A protein surface that mixes hydrophobic side chains with charges of both signs poses a double problem: a binder has to cover the nonpolar patches without leaving the neighbouring charges buried and unpaired. The largely helical site considered here belongs to a TetR family regulatory protein from Thalassovita, and the binder is a 122-residue nanobody. All structures and outcomes are computed rather than measured, and real binding may differ.

Target sequence: MPEDAAIQQILPRKEPVQERSRKRFERILEEATGLIDAQGVDAVAMKEIAAAAEISIASLYQYFPDKAAIIATLADRFYREGQTCVQSLFATVADAASFEAAMLEMVDSYYGCFLEMPGAFAIWQATQADRRLQLLDEEDCALHVQTVQAAMLRTHPDADSQWVAEAEVMAKLFVGAIAGAVRAAVALPEDEARDLLNLCKTRMLRPAIRASLAA

Starting nanobody: QVQLVESGGGSVQPGESLRLSCQASGRLFDRMTVAWYRQAPGKQRELVARILPDGIAIYGDSAWGRFTISRDNTRNTVYLQMTSLNVEDTAVYYCNGILLLPGRPGSAEEYWGRGTQVTVSS

This is the structural model for those sequences.
Amino acid sequence: MPEDAAIQQILPRKEPVQERSRKRFERILEEATGLIDAQGVDAVAMKEIAAAAEISIASLYQYFPDKAAIIATLADRFYREGQTCVQSLFATVADAASFEAAMLEMVDSYYGCFLEMPGAFAIWQATQADRRLQLLDEEDCALHVQTVQAAMLRTHPDADSQWVAEAEVMAKLFVGAIAGAVRAAVALPEDEARDLLNLCKTRMLRPAIRASLAA
Amino acid sequence: QVQLVESGGGSVQPGESLRLSCQASGRLFDRMTVAWYRQAPGKQRELVARILPDGIAIYGDSAWGRFTISRDNTRNTVYLQMTSLNVEDTAVYYCNGILLLPGRPGSAEEYWGRGTQVTVSS
Repeated sequence: MPEDAAIQQILPRKEPVQERSRKRFERILEEATGLIDAQGVDAVAMKEIAAAAEISIASLYQYFPDKAAIIATLADRFYREGQTCVQSLFATVADAASFEAAMLEMVDSYYGCFLEMPGAFAIWQATQADRRLQLLDEEDCALHVQTVQAAMLRTHPDADSQWVAEAEVMAKLFVGAIAGAVRAAVALPEDEARDLLNLCKTRMLRPAIRASLAA
Repeated sequence: QVQLVESGGGSVQPGESLRLSCQASGRLFDRMTVAWYRQAPGKQRELVARILPDGIAIYGDSAWGRFTISRDNTRNTVYLQMTSLNVEDTAVYYCNGILLLPGRPGSAEEYWGRGTQVTVSS
């Protein structure tokens, strides 16, 4: 009896304050994701997030000043993971064949991110509902364009300035087309989505890629 | 061209505070998303905090509750106030900036500073 109480008093092997705060921070994000995924961003209130995370509303506001801050944090994580994935796909691109392969794989990887990350599409939609947060999507798109453009240039190391300028425009078109196709696909049943993405790859992207790199 | 210069690093004891500054040279700072990253020896670079042009702050999971990011657009400066520092916070801290180019939709420039060392030791 006394030994049990003494053990707890002497060594409360609880996590440090920073570690406990980190776990609560992650719990808030996880519960918010689930609610947004189930109900959509407009239907989710800060009070519901606090209840799901098993904390007071006052405590939640100490972590996040509003719902936009929660959505920004979730969206930023999703975009950074996508940026890492795309950079890896293009890391070894050196010629037309490897560029084409990476571009087609980017379609599947981007779609896969929406399928594998619960709530990813709902978080993206939530970002679109706030003009301040749309910046995150714009930055993500621009970073993908940089990756694709750099890869195109590696396939043509002696390209003149006109080719380089056209490559920049084509990189924007490719990234935009992939983003649009994937976002259309996530709204469809999986079998229909895969058919749409297959046509995107074979009928739209592959011919355009080959035309751009043949010039 | 934008140049990012970090300052405010140094050696401190556990429990102490530091304020890092990232000053941007050049135009359009008020349109730039700025972030602090850190990299400890043998570890991957990780996000500490990011601040959007309009002041929305995003925190990495290691920073919440102890670190605050803020910006002063009149001084072209982003701050990272770090409190309750511990040995695990020892790292090189890097400033990162992303600028969407006006008039060139879908184009951005990304900038990195050289980094500033933060050392927490007893």

Residues are numbered sequentially along each chain, without an antibody numbering scheme. In the starting nanobody's second binding loop, CDR2, R50 forms a salt bridge with target D76, while L52 rests on target L135 and L136. The third loop, CDR3, reaches target E139, Q146, E168 and K172, and framework residue W64 lies against target F25 and Y63.

The first trial combines Y59F and E109S, and the prediction is that they greatly strengthen binding. Y59 only grazes target F25 and T73, whereas F59 settles against F25, F64 and P65 and makes a backbone hydrogen bond to T73. Losing the hydroxyl plausibly suits this nonpolar patch. Position 109 scarcely reaches target Q146 before or after, and binder R50 gains a salt bridge to target E139. The contacts point to F59, although the substitutions are not tested separately. Both are carried forward.

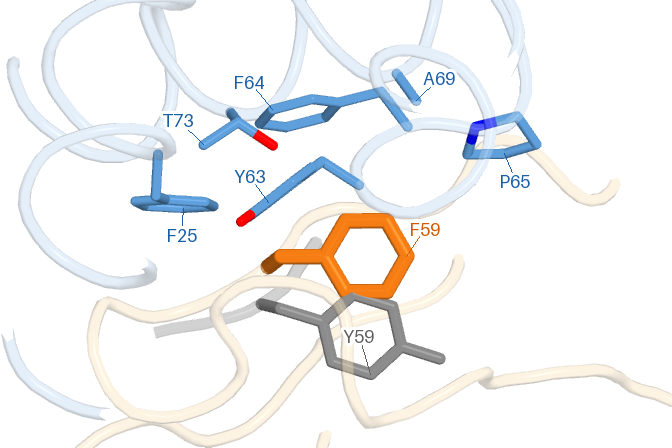
Y59F is shown near target F25, F64, P65 and T73, with the old side chain gray, the new one orange and target residues blue. Dashes in these pictures mark polar contacts in a single prediction; only those that persist from model to model count as bonds in the text.

What G103R produces is much weaker predicted binding. G103 has no stable contact with the target, and the arginine variant cannot be placed reliably. The loop may need glycine's backbone freedom, but no contact explains the loss.

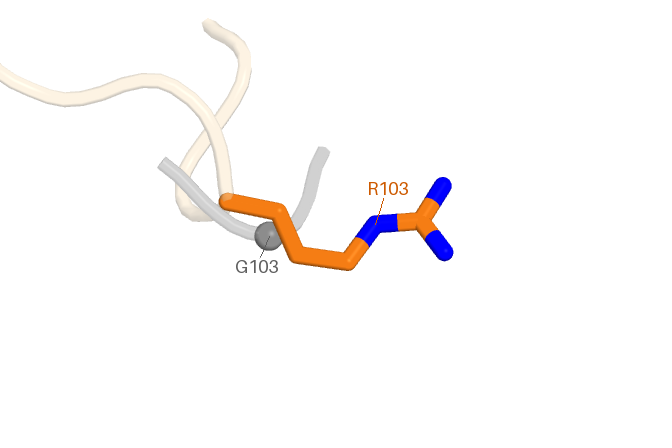
G103R is shown with the variant laid onto the earlier pose and no target residue close enough to draw.

Taken alone, S109N is expected to make binding less tight than in the best design so far. Serine's marginal contact with target Q146 disappears, asparagine finds no steady partner, and the nanobody adopts a different pose. So small a local loss does not account for the shift.

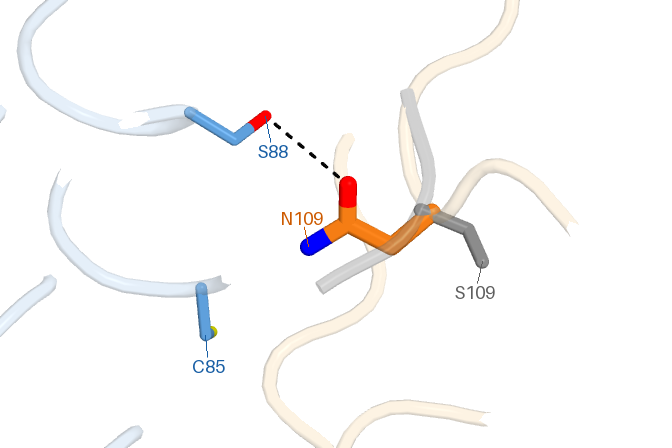
S109N is shown near target C85 and S88, with the old binder laid onto the new pose.

The A57T variant is predicted to be a stronger binder than the best design so far, and it is kept. Like alanine, threonine only brushes target A69, A72 and T73, though it also reaches P65. Elsewhere, binder I58 gains packing against target T73 and binder S84 a backbone hydrogen bond to target Q18, while binder R50 loses its bridge to target E139. The branched side chain may help indirectly, by adjusting how CDR2 sits.

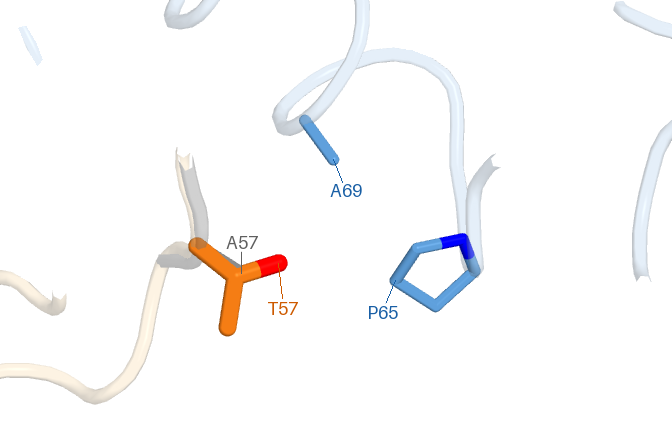
A57T is shown beside target P65 and A69.

Should L52M and F59L be made together, recognition of the target is predicted to deteriorate sharply. M52 keeps target L135 and L136 and adds L133. L59 retains target F25, F64 and the backbone bond to T73 but loses P65, and binder I58 slips off target T73. Leucine probably fills the patch less well than a flat aromatic ring, although methionine may share the blame.

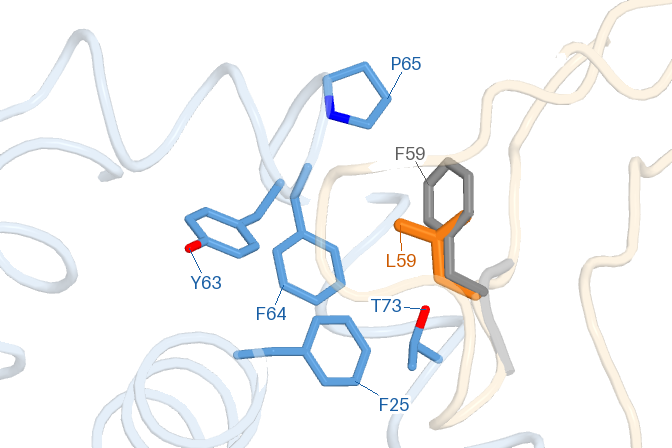
F59L is shown among target F25, Y63, F64, P65 and T73.

Summed up briefly, the prediction for I58W with L100K is much worse. Beforehand, I58 fits against target A72, T73, D76 and L136, and L100 against target L135, E138 and E139. Afterwards, no reliable binding arrangement emerges. Tryptophan may be too bulky for its place, and any attraction between lysine and the glutamates fails to rescue the pair.

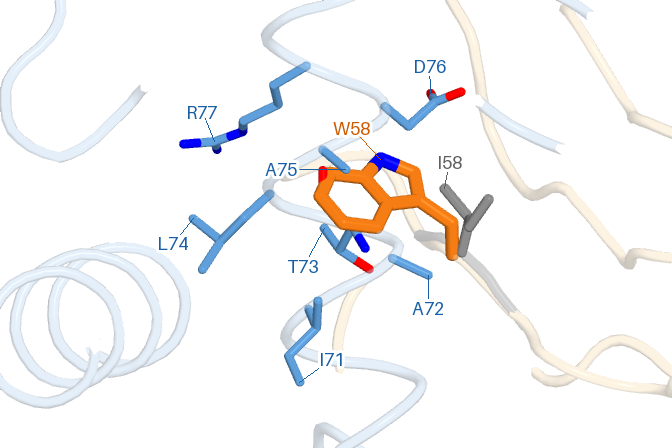
I58W is shown near target A72, T73 and D76, with the variant laid onto the earlier pose.

The expectation for P105L is that it weakens binding. Proline's backbone hydrogen bond to target K172 gives way to a glancing contact, and binder S107 loses its hydrogen bond to target E168. The proline ring presumably holds CDR3 in a shape that presents these polar groups.

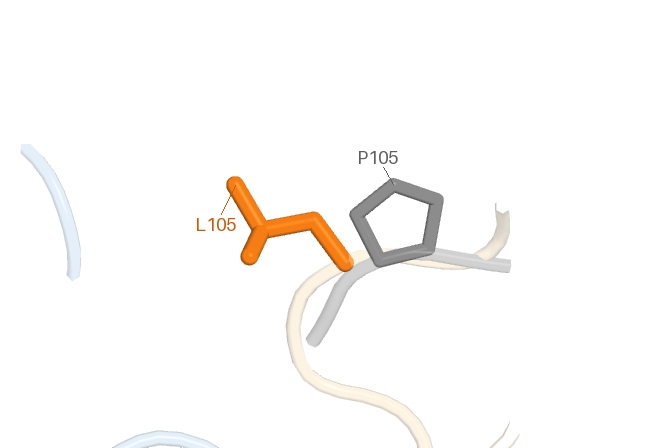
P105L is shown with no target residue near enough to draw.

What I58H yields, where the target is concerned, is far weaker computed binding. Isoleucine's fit against target A72, T73, D76 and L136 is replaced by a complex too uncertain to interpret. Since this substitution stands alone, it shows that position 58 is sensitive, perhaps because a rigid ring cannot lie so close to the helix.

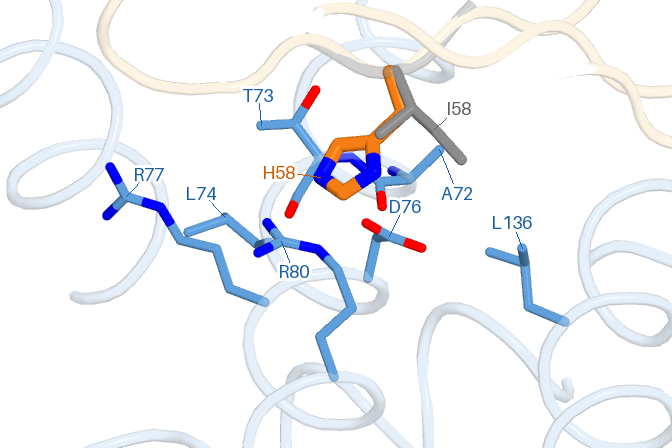
I58H is shown near target A72, T73, D76 and L136, with the variant laid onto the earlier pose.

Taken together, D54E and A108D are predicted to loosen binding relative to the best design so far. E54 rests on target R132 as aspartate does, but D108 loses alanine's backbone hydrogen bond to target Q146. The salt bridge from binder R104 to target E168 also goes, as does the packing of binder L100 on target L135. An added carboxylate may be unwelcome near this acidic region, though neither substitution is isolated.

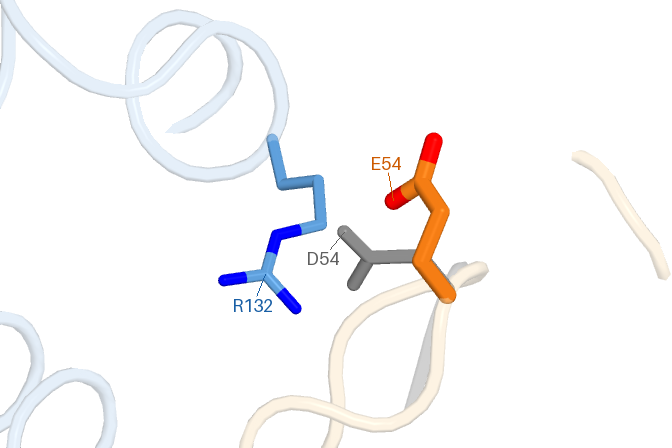
D54E is shown beside target R132.

The variant with D54G and G106F is a stronger predicted binder than the best design so far, and both substitutions are retained. G54 gives up the contact with target R132. Where G106 merely skims the surface, F106 lies against target C141, V145 and K172. Binder R50 regains its bridge to target E139, while binder S107 loses its bond to target E168. Burial of the new ring is a plausible source of the gain, but G54 may contribute.

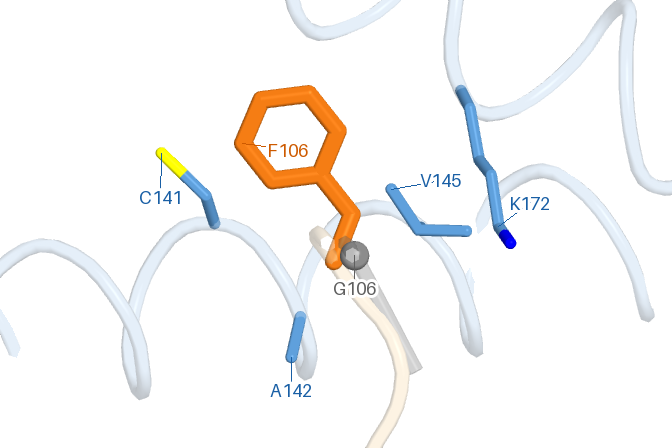
G106F is shown among target C141, A142, V145 and K172.

Should I58A be made, recognition is expected to continue essentially unaltered. Alanine keeps target A72 but gives up T73, D76 and L136, while binder R50 now also packs against target D76. Isoleucine's extra contacts therefore seem dispensable, suggesting that the position tolerates lost volume better than an added ring. With no clear gain, I58 stays.

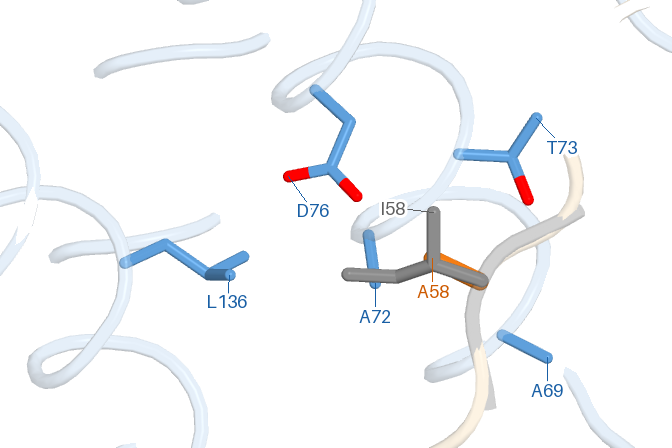
I58A is shown near target A72, T73, D76 and L136.

In a word, the prediction for the paired reversions F59Y and F106G is worse. Y59 has only light contact with target F25 and T73, and G106 cannot replace the ring's packing on target C141, V145 and K172. Binder W64 recovers its contact with target Y63, apparently too little to offset loosening both hydrophobic patches.

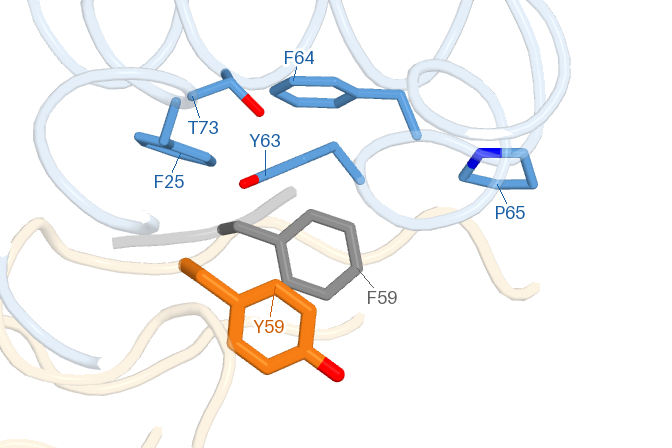
F59Y is shown near target F25, Y63, F64, P65 and T73.

The expectation for S107K with S109N is that they leave binding about the same. K107 trades serine's hydrogen bond to target K172 for faint contacts with A142, Q146 and E168, forming no salt bridge. N109 again lacks a steady partner. Its earlier penalty is not evident here, and the contacts do not reveal whether K107 or the intervening changes are responsible. Neither substitution is kept.

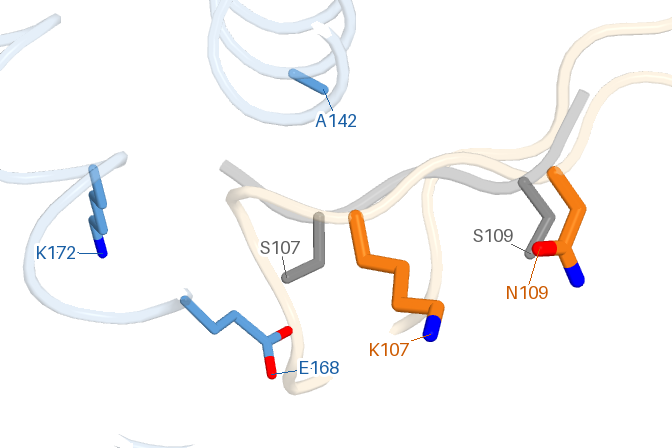
S107K and S109N are shown with target A142, E168 and K172.

What F59Y and F106V produce together is much weaker modelled binding. Tyrosine again forfeits close packing on target F25, F64 and P65, while V106 holds target K172 but loses C141 and V145. A salt bridge between binder D61 and target R77 also disappears. Alongside Y59, valine offers no advantage over glycine, so hydrophobic character alone seems insufficient at position 106.

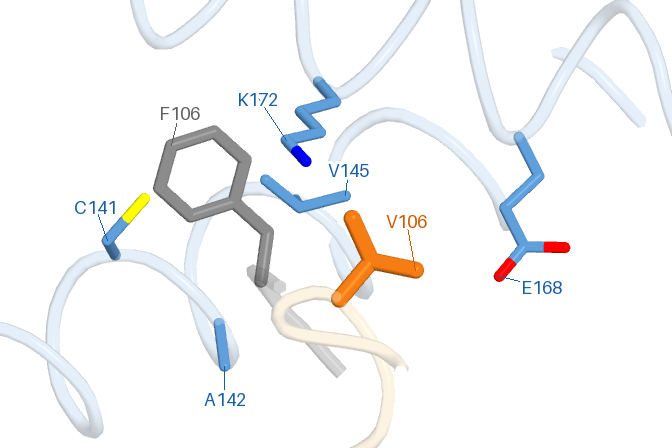
F106V is shown near target C141, V145, E168 and K172.

Taken as a pair, R50F and P105W are predicted to give far looser binding than the best design so far. No dependable pose is found. Phenylalanine cannot reproduce arginine's salt bridges to target D76 and E139, and tryptophan replaces the proline whose backbone bonds to target K172. Either change could be responsible.

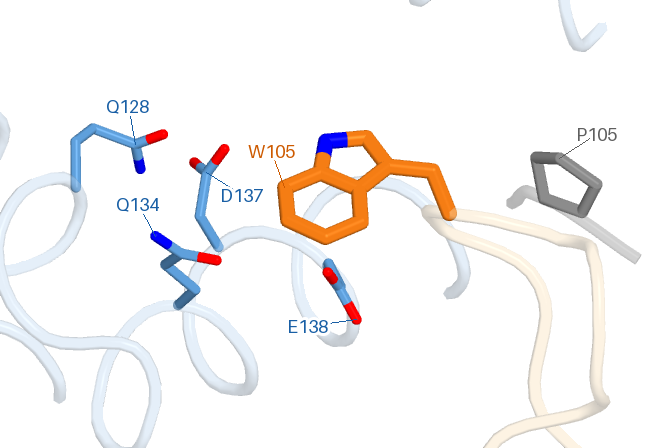
P105W is shown near target Q128, Q134, D137 and E138, with the variant laid onto the earlier pose.

The I58P variant is computed to be a much weaker binder than the best design so far. Proline still meets target A72, T73 and D76 but loses L136. Binder L52 also comes away from target L135, and binder N86 stops packing against target Q18. Because alanine sheds more of isoleucine's contacts without penalty, the likelier cause is proline's constrained backbone and missing amide hydrogen, which may distort the strand.

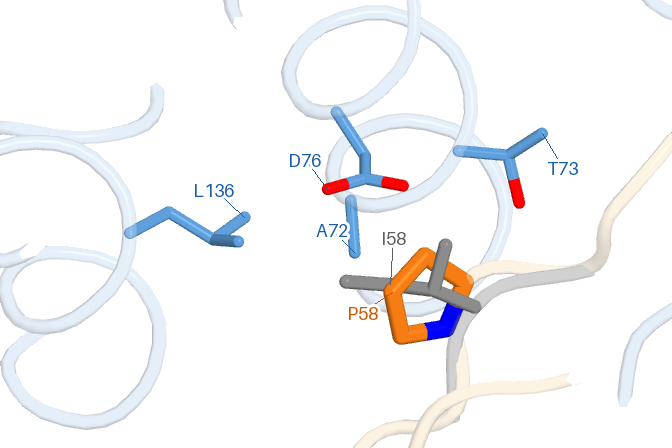
I58P is shown beside target A72, T73, D76 and L136.

The best design overall carries D54G, A57T, Y59F, G106F and E109S. It has a confidently modelled interface and is predicted to bind far better than the starting nanobody.

Final sequence: QVQLVESGGGSVQPGESLRLSCQASGRLFDRMTVAWYRQAPGKQRELVARILPGGITIFGDSAWGRFTISRDNTRNTVYLQMTSLNVEDTAVYYCNGILLLPGRPFSASEYWGRGTQVTVSS

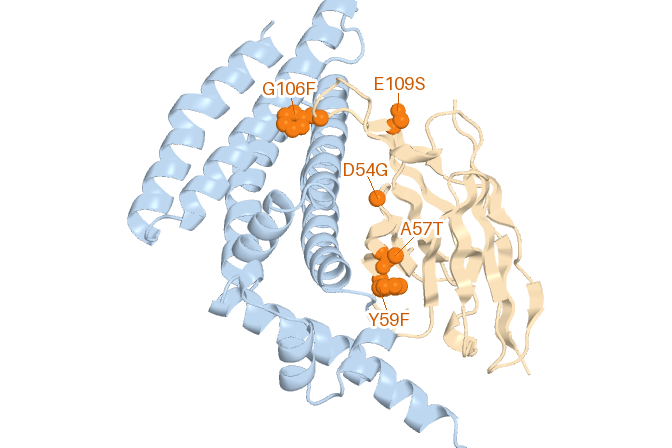
The whole final complex is shown with the target pale blue, the binder pale orange and the side chains that differ from the start as orange spheres.

For this target, the predictions favor phenylalanine at binder position 59, against target F25, F64 and P65, and at 106, against target C141, V145 and K172, although each is tested only alongside another substitution. Between these patches, the favored design pairs R50 with target D76 and E139 and covers target L135 with nonpolar L52, P53 and L100. Single substitutions support threonine over alanine at 57, proline over leucine at 105, and isoleucine or alanine at 58. The predictions argue against histidine, proline and probably tryptophan at 58, against arginine at 103 and, less directly, against tyrosine or leucine at 59. Overall, they favor aromatic rings on the nonpolar patches, a positive charge between the acids, and a backbone that keeps its shape.